# Mutations in an antibody Fv modelled against a filamentous hemagglutinin N-terminal domain-containing protein

Target, a filamentous hemagglutinin N-terminal domain-containing protein from Alphaproteobacteria: MPPRTRAFLLGITALTPGFAWAQALPAGGAYVAGSGSINTAGATTTITQSSARGVINWQGFSIGAGGAVQFNNGNGATLNRVTGGQLSSIQGHLGTTGTVFLINPNGVVIGPGGTVVTGGSFVASTRDTPNSAFMKGGNVTL

Starting Fv, numbered sequentially along each chain: VH: EVQLVESGGGLVQPGGSLRLSCAASGYSISNETMNWVRQAPGKGLEWMGWIFAFDSYAIYADSVKGRFTFSLDTSKSTAYLQMNSLRAEDTAVYYCARYDVQHNTAYWGQGTLVTVSS VL: DIQMTQSPSSLSASVGDRVTITCKASQNINNELAWYQQKPGKAPKALIYSASSLQSGVPYRFSGSGSGTDFTLTISSLQPEDFATYYCQQFNSIPLTFGQGTKVEIK

Backbone model:
């Protein structure tokens, strides 16, 4: 059962799924709307989106210190929904060409070493939006 | 096989400059991070920072910030460390390192020695 | 910055001894810690990742334990090839700091 607590400044006691070295990276990602690819090499996960908008469900979405995530989504938008039970902790680098939403009901924390470099916007929220509403475009109300 | 090979070390006067290279083979450095670590003779390891190849965003440890610059040339599969305003305490073996989450390992070069002395 | 303090700074032990090295973090780092072995004139070699997971190809006499702030590397039966310096490194926060090292000498 996923935790229902708000995000707060307690240490993370568990690794995200799919991370085996001492650095966390997003795990278990799959497109559920739109199209693209997800590739991990070294300490970087790269998302290359071919559609203008896309939705990815993740088992976990965290970026460990010294790790990086890059969204190559043009001038479009990617909604990332965390379906697992852990909060998202951004301690490493998040780069995007377009706009990225990170939706995690368990909370999202940008750590002191976490960095975000975006060509569009970055939005973190514990509240979600339907896939069909996001894919139609326009402003996302969260 | 993944290999990292540092080069460009040598003797340099205090206040001088030196550029180190880290040639990577066996993988693409595009969209990856590269870490720099140094070790003064008889001392421990010091993480100096990293650079992300895609956007060239770099983070530096306080000990080198403002004096050292990381860069990359992805067409040559090479990372660079530009060292300026060198001091005697910068004498060390300099390593580049790639952490590989998928294979549960870290790749290090053999290191290159920089000696800062009059 | 997170400071990593290793104990002891050095030790001497006989082949077959159980050796324990500790690493203490100045704040909670969860399990985001690796252990390395370094022999003279060589680059560090990864032994343990995520505090307790053994790197492929590393002998089972090596083990890691701990979480939070207190971590231990254990060599259950020291071998002649284990003469080296051992380092911990935390991956919780930039800068990715190392412990100062523990030199293990064979008697």
């Amino acid at each position: 059962m996923p935790p229902r607590t708000r995000a707060f400044l307690l240490g993370i006691t568990a690794l995200t799924p799919g991370f085996a070295w001492a650095q966390a990276l997003p795990a278990g990602g799959a497109y559920v709307a739109g199209s693209g690819s997800i590739n991990t090499a070294g300490a970087t996960t790269t998302i290359t989106q071919s559609s203008a908008r896309g939705v990815i469900n993740w088992q976990g979405f965290s970026i460990g210190a010294g790790g990086a995530v890059q969204f190559n989504n043009g001038n479009g938008a990617t909604l990332n929904r965390v379906t697992g039970g852990q909060l998202s902790s951004i301690q490493g680098h998040l780069g995007t060409t377009g706009t990225v939403f990170l939706i995690n009901p368990n909370g999202v924390v940008i750590g002191p070493g976490g960095t975000v470099v975006t060509g569009g916007s970055f939005v973190a929220s514990t509240r979600d939006t339907p896939n069909s509403a996001f894919m139609k475009g326009g402003n996302v109300t969260l | 096989e993944v290999q990292l090979v540092e080069s460009g070390g040598g003797l340099v006067q205090p206040g001088g400059s030196l550029r180190l290279s880290c040639a990577a083979s066996g993988y693409s450095i595009s969209n990856e991070t590269m870490n720099w670590v140094r070790q003064a003779p008889g001392k421990g390891l010091e993480w100096m920072g990293w650079i992300f190849a895609f956007d060239s965003y770099a983070i530096y440890a306080d000990s080198v910030k403002g004096r050292f610059t990381f860069s990359l040339d992805t067409s040559k599969s090479t990372a660079y460390l530009q060292m300026n305003s060198l001091r005697a305490e910068d004498t060390a073996v300099y390593y580049c390192a790639r952490y590989d989450v998928q294979h549960n390992t870290a790749y290090w070069g053999q290191g290159t020695l920089v000696t800062v002395s009059s | 910055d997170i400071q990593m303090t290793q104990s002891p700074s050095s030790l001497s032990a006989s082949v077959g001894d159980r050796v324990t090295i500790t690493c203490k973090a100045s704040q909670n780092i969860n399990n985001e810690l690796a252990w390395y072995q370094q022999k003279p004139g060589k680059a560090p070699k990864a032994l343990i990742y995520s505090a307790s997971s053994l790197q492929s190809g590393v002998p089972y006499r090596f083990s890691g334990s701990g979480s939070g702030t207190d971590f231990t590397l254990t060599i259950s039966s020291l071998q002649p090839e284990d003469f080296a310096t051992y380092y911990c490194q935390q991956f919780n926060s930039i800068p990715l700091t190392f412990g100062q090292g523990t030199k293990v000498e064979i008697k």

All structures and binding outcomes described here were predicted by computation, and none came from an assay.

## Heavy Y99->L

Heavy Y99, in CDR-H3, lay against target W21 and Q23 and formed a backbone hydrogen bond with target A43. The predicted effect of Y99->L on binding was favorable, and the mutation was carried forward. Leucine kept the hydrogen bond but lost the packing, and heavy V101, heavy A106 and light A34 also lost contacts. These changes did not explain the gain.

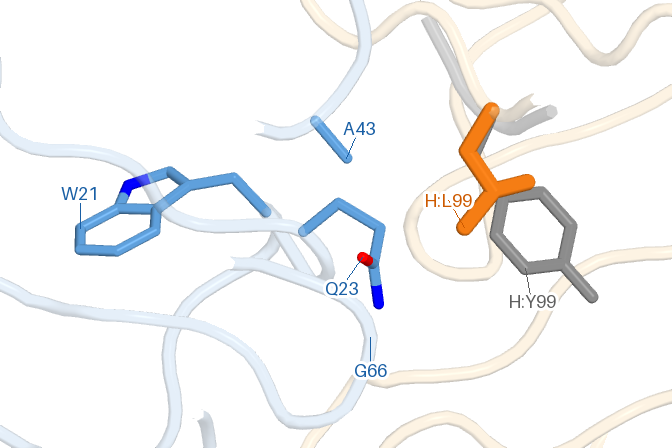
Heavy Y99->L near target W21, Q23 and A43, with the old side chain gray, the new one orange and target residues blue. These views use one predicted model apiece and draw its polar contacts as dashes; the text follows the consensus of the predictions, so the two can differ.

## Heavy E32->I / heavy W50->H

Heavy E32 (CDR-H1) contacted target A41, and heavy W50 (CDR-H2) contacted target H93. This candidate's predicted binding was far weaker than that of the best design so far. No reliable pose emerged. Histidine may have been too small to replace the indole against H93, although neither mutation was tested alone.

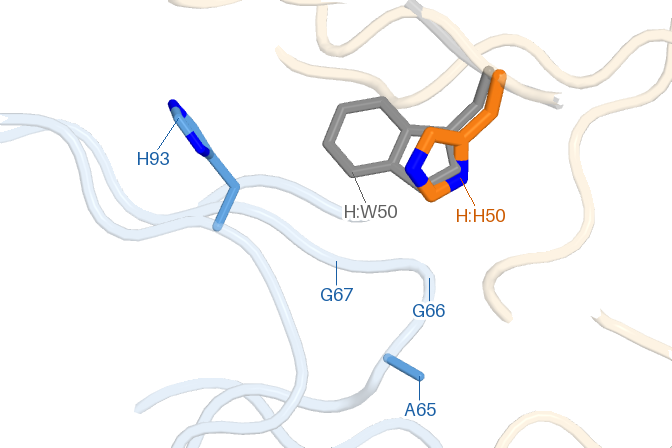
Heavy W50->H, overlaid on the earlier pose, near target A65, G66 and H93.

## Heavy F52->L / light N31->G

Heavy F52 (CDR-H2) rested on the target strand residues T44, A68, Q70 and H93, while light N31 (CDR-L1) had no stable contact. Following these mutations, the Fv was predicted to bind much more weakly. Its placement became uncertain, possibly because leucine could not cover the strands as a flat ring did.

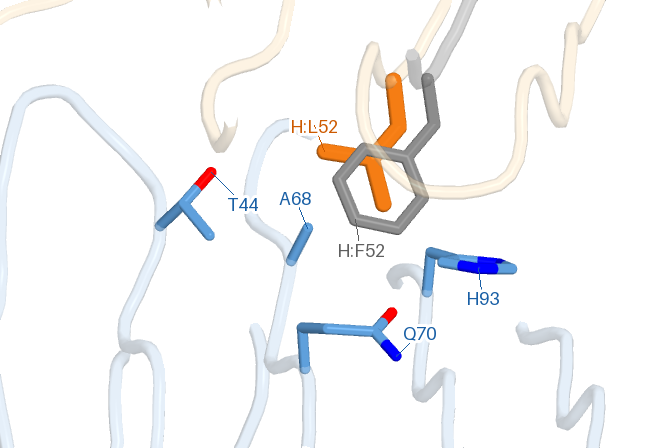
Heavy F52->L near target T44, A68, Q70 and H93.

## Heavy T33->V / light S93->I

Heavy T33 (CDR-H1) grazed target A43, T44, G66 and A68, and light S93 (CDR-L3) grazed target A65. The model suggested that the pair raised affinity, and both mutations were kept.

Heavy V33 remained a marginal contact, whereas light I93 packed against P112 in a target loop. Heavy W50 gained a hydrogen bond to the target A65 backbone, and light Y49 gained packing on target W21. Replacing hydroxyl-bearing side chains with nonpolar ones may have suited these small or nonpolar neighbors, but the credit could not be divided.

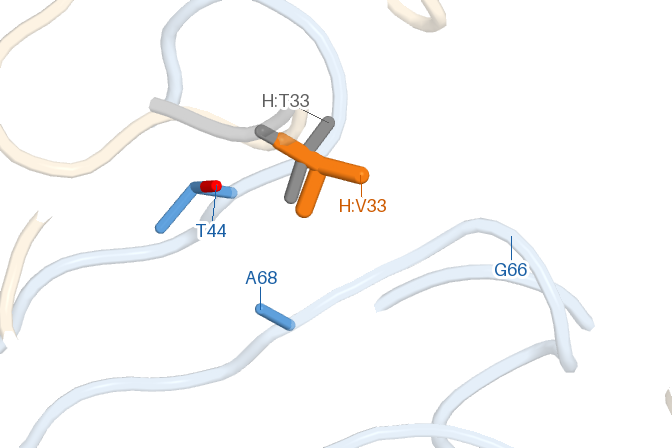
Heavy T33->V near target T44, G66 and A68, with the old binder overlaid on the new pose.

## Heavy D55->L / heavy V101->T

Heavy D55 (CDR-H2) hydrogen-bonded to target H93. Heavy V101 (CDR-H3) nestled against target W21, L25 and A43, with a backbone hydrogen bond to target G42. The predicted effect was strongly unfavorable, and no dependable pose remained. Leucine could not accept the hydrogen bond, and threonine brought a hydroxyl to a hydrophobic patch; either could have been responsible.

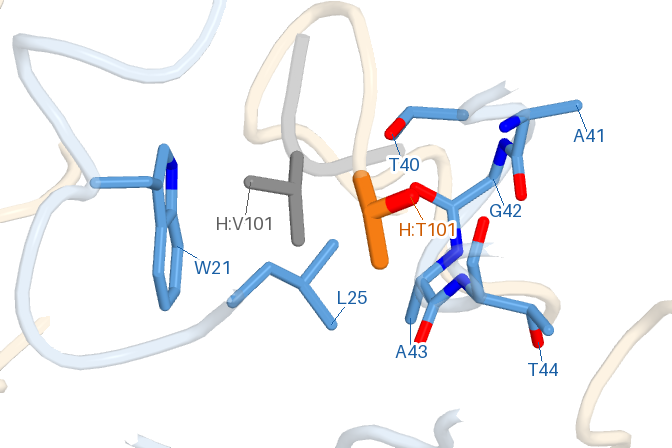
Heavy V101->T, overlaid on the earlier pose, near target W21, L25, G42 and A43.

## Heavy F52->Y

This mutation added a hydroxyl to the ring lying on target T44, A68, Q70 and H93. Predicted binding was far weaker than for the best design so far. The pose shifted and tyrosine lost Q70. Heavy V101 and light Y49 left target W21, and light S50 lost its hydrogen bond to the target A20 backbone. The site probably could not accommodate the extra polar bulk.

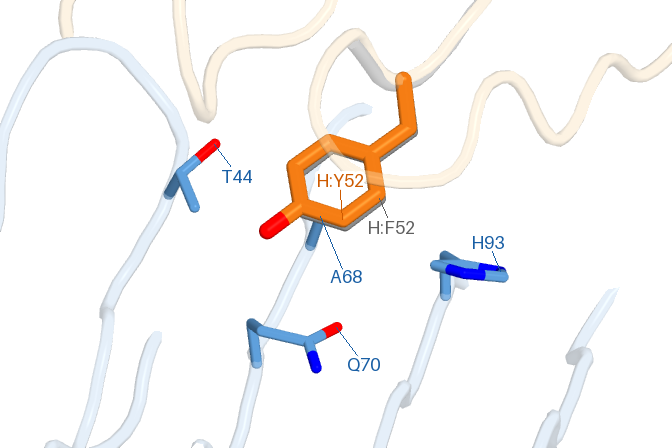
Heavy F52->Y near target T44, A68, Q70 and H93.

## Heavy L99->T

In the best design so far, heavy L99 packed against target W21 and A43. Following L99->T, the Fv was expected to bind more weakly. Threonine retained W21 and the backbone hydrogen bond to A43 but no longer packed against A43. Since leucine also outperformed tyrosine, a medium-sized nonpolar side chain seemed to fit best.

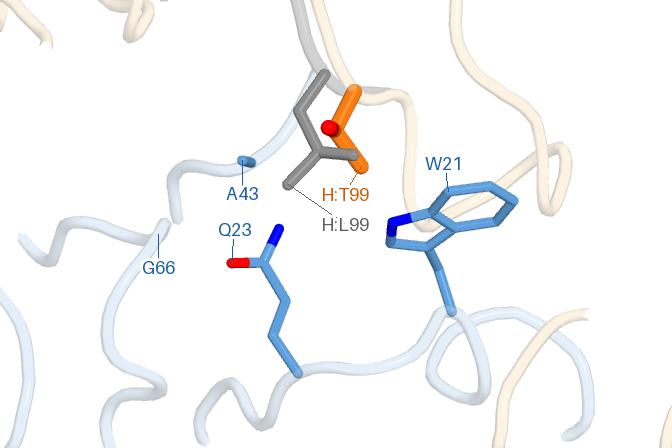
Heavy L99->T near target W21, Q23 and A43.

## Heavy V101->E / light F91->G

Heavy V101 occupied the patch formed by target W21, L25 and A43, and light F91 (CDR-L3) brushed target W21 and A65. The model indicated much lower affinity and could not place the Fv confidently. Burying a charge in that patch was probably costly, and removing the light-chain ring may also have left a cavity.

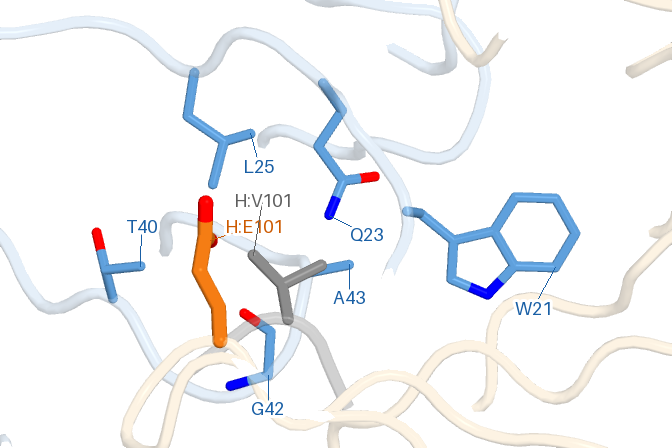
Heavy V101->E near target W21, L25 and A43.

## Light E32->Q / light F91->H

Light E32 (CDR-L1) had no persistent contact, and light F91 lay at the fringe of target W21 and A65. The predicted effect was unfavorable. Glutamine skimmed target F19 and A22, and histidine skimmed target A22 and A65. The pose moved and heavy W50 lost its hydrogen bond to A65, a loss these faint contacts apparently did not offset.

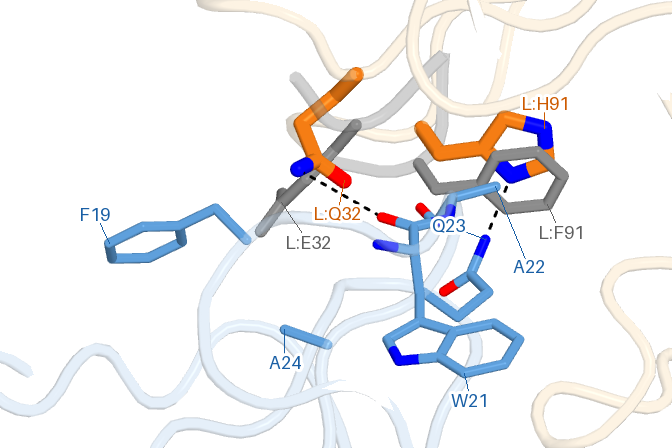
Light E32->Q / light F91->H near target F19, W21 and A22.

## Heavy R98->K / light I93->P

Heavy R98, at the base of CDR-H3, lightly touched target A41 and G42, while light I93 rested on target P112. This candidate's computed binding fell far below that of the best design so far. No pose was well defined. Proline may have distorted CDR-L3, or lysine may have supported CDR-H3 less well.

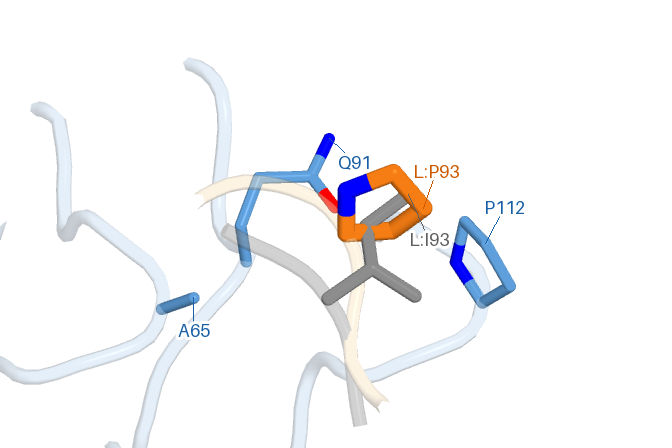
Light I93->P near target A65, Q91 and P112.

## Heavy N31->T / light E32->H

Heavy N31 (CDR-H1) made a backbone hydrogen bond to target T44, and light E32 had no lasting contact. With these mutations, the Fv was predicted to bind much more weakly.

Threonine kept the bond and histidine reached target Q23, but the pose shifted. Heavy F54 traded target N72 for T46, heavy W50 lost its bond to target A65, and light Y49 left target W21. The displacement seemingly cost more than the new contacts supplied.

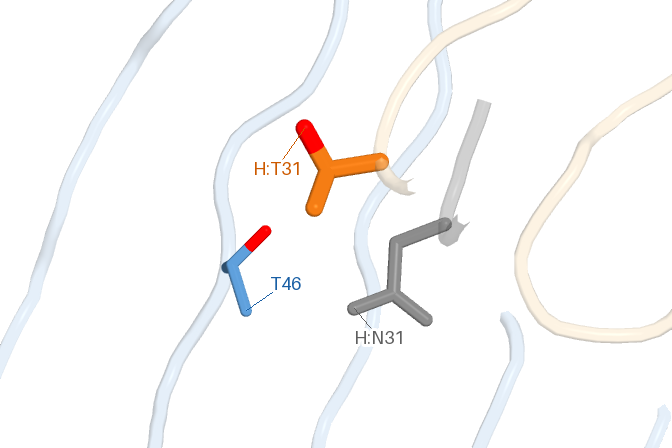
Heavy N31->T near target T46.

## Heavy V33->S

Heavy V33 made only glancing contact with target T44, G66 and A68. The model suggested that V33->S left affinity far lower, and it gave no trustworthy pose. The sparse contacts did not account for so large an effect. Valine's branched, nonpolar side chain may have filled space or supported neighboring binder residues.

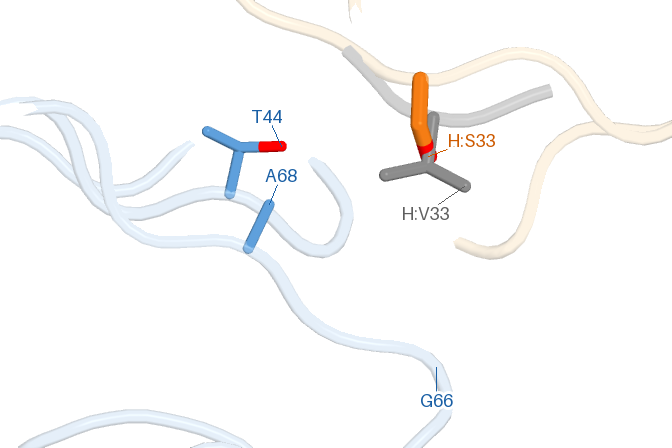
Heavy V33->S near target T44, G66 and A68.

## Heavy N31->R / heavy D55->I

Heavy N31 hydrogen-bonded through the backbone to target T44, and heavy D55 both bonded to and packed against target H93. The predicted effect was highly unfavorable, with no credible pose. As with leucine, isoleucine removed the polar partner of H93, though the bulky arginine could also have interfered.

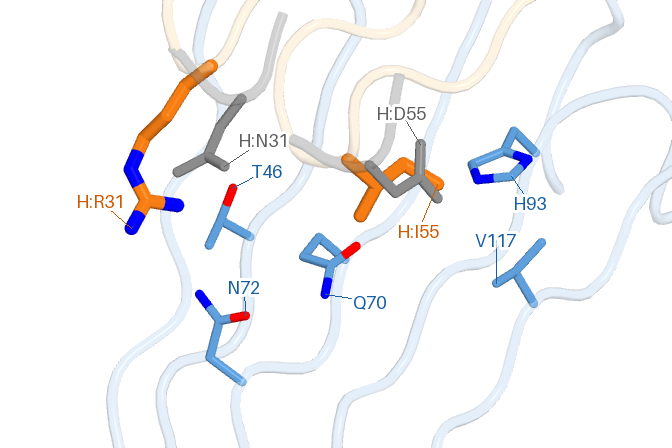
Heavy N31->R / heavy D55->I, overlaid on the earlier pose, near target T46, Q70 and H93.

## Heavy E32->S / heavy D100->K

Heavy E32 bordered target A41, G42 and T44, and heavy D100 (CDR-H3) brushed G42. Modelled binding was much weaker than for the best design so far, and the pose was unresolved. The slight original contacts offered little explanation, but these acidic residues may have helped shape the binder's loops.

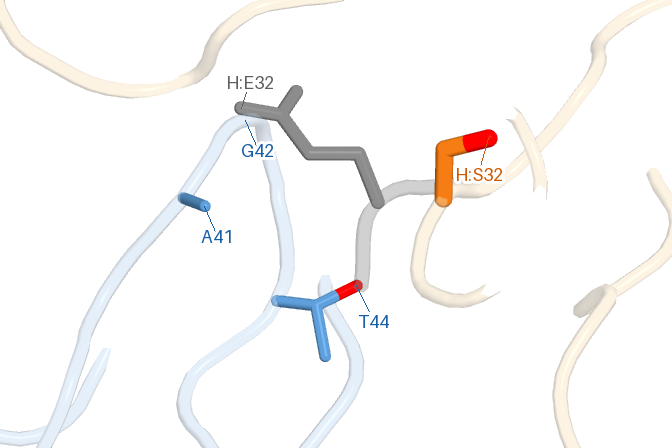
Heavy E32->S near target A41, G42 and T44.

## Heavy D100->N / light E32->L

Heavy D100 just reached target G42, whereas light E32 made no consistent contact. Following these mutations, the Fv was expected to bind far more weakly. No convincing pose was found. Each mutation removed a negative charge, but neither that nor the contacts established a cause.

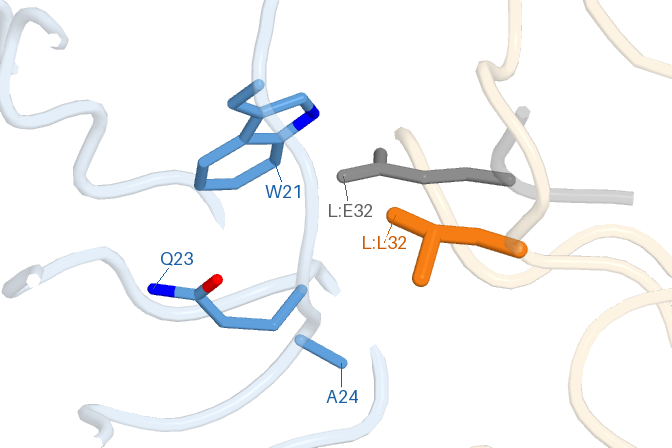
Light E32->L near target W21, Q23 and A24.

## Heavy F52->G

This mutation removed the side chain covering target T44, A68, Q70 and H93. The model put affinity far lower and settled on no clear pose. Together with the leucine and tyrosine candidates, this suggested a site closely matched to phenylalanine.

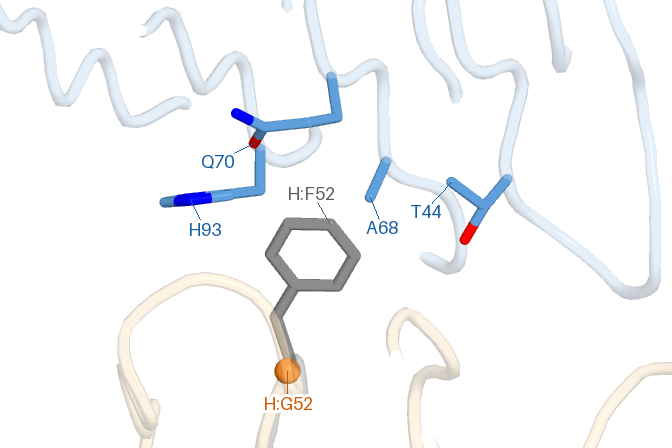
Heavy F52->G, overlaid on the earlier pose, near target T44, A68, Q70 and H93.

## Final design and interface preferences

The best design overall carried heavy T33->V / heavy Y99->L / light S93->I. It was predicted to bind far better than the starting Fv, with moderate confidence in the interface.

Final sequence: VH: EVQLVESGGGLVQPGGSLRLSCAASGYSISNEVMNWVRQAPGKGLEWMGWIFAFDSYAIYADSVKGRFTFSLDTSKSTAYLQMNSLRAEDTAVYYCARLDVQHNTAYWGQGTLVTVSS VL: DIQMTQSPSSLSASVGDRVTITCKASQNINNELAWYQQKPGKAPKALIYSASSLQSGVPYRFSGSGSGTDFTLTISSLQPEDFATYYCQQFNIIPLTFGQGTKVEIK

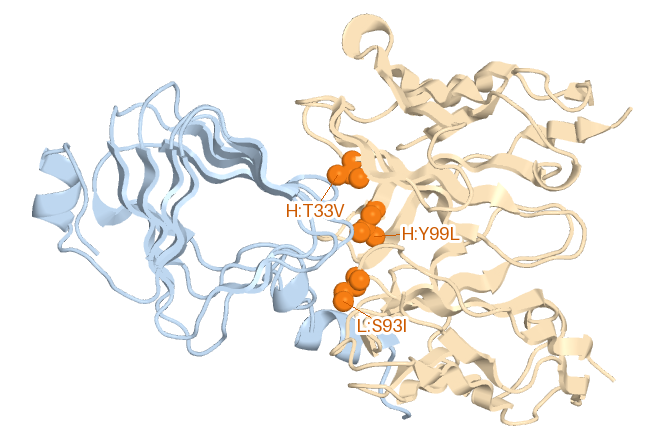
The final complex, with the target pale blue, the binder pale orange and the mutated side chains as orange spheres.

On the target's strands, the predictions favored phenylalanine at heavy 52, with nonpolar, branched valine at heavy 33. Heavy W50, D55 and Y57 surrounded target H93, with aspartate providing a hydrogen bond. At the target's loops, the favored design placed leucine at heavy 99 and valine at heavy 101 against W21 and A43, backed by backbone hydrogen bonds to G42 and A43. Light Y49 also met target W21, and light I93, I94 and L96 gave nonpolar cover to target P112 and A65.

The predictions argued against enlarging or shrinking heavy F52, and against small polar side chains at heavy 33 or 99. Less certainly, because the evidence came from paired mutations, they disfavored polar residues at heavy 101, aliphatic residues at heavy 55, and loss of the acidic residues at heavy 32, heavy 100 and light 32.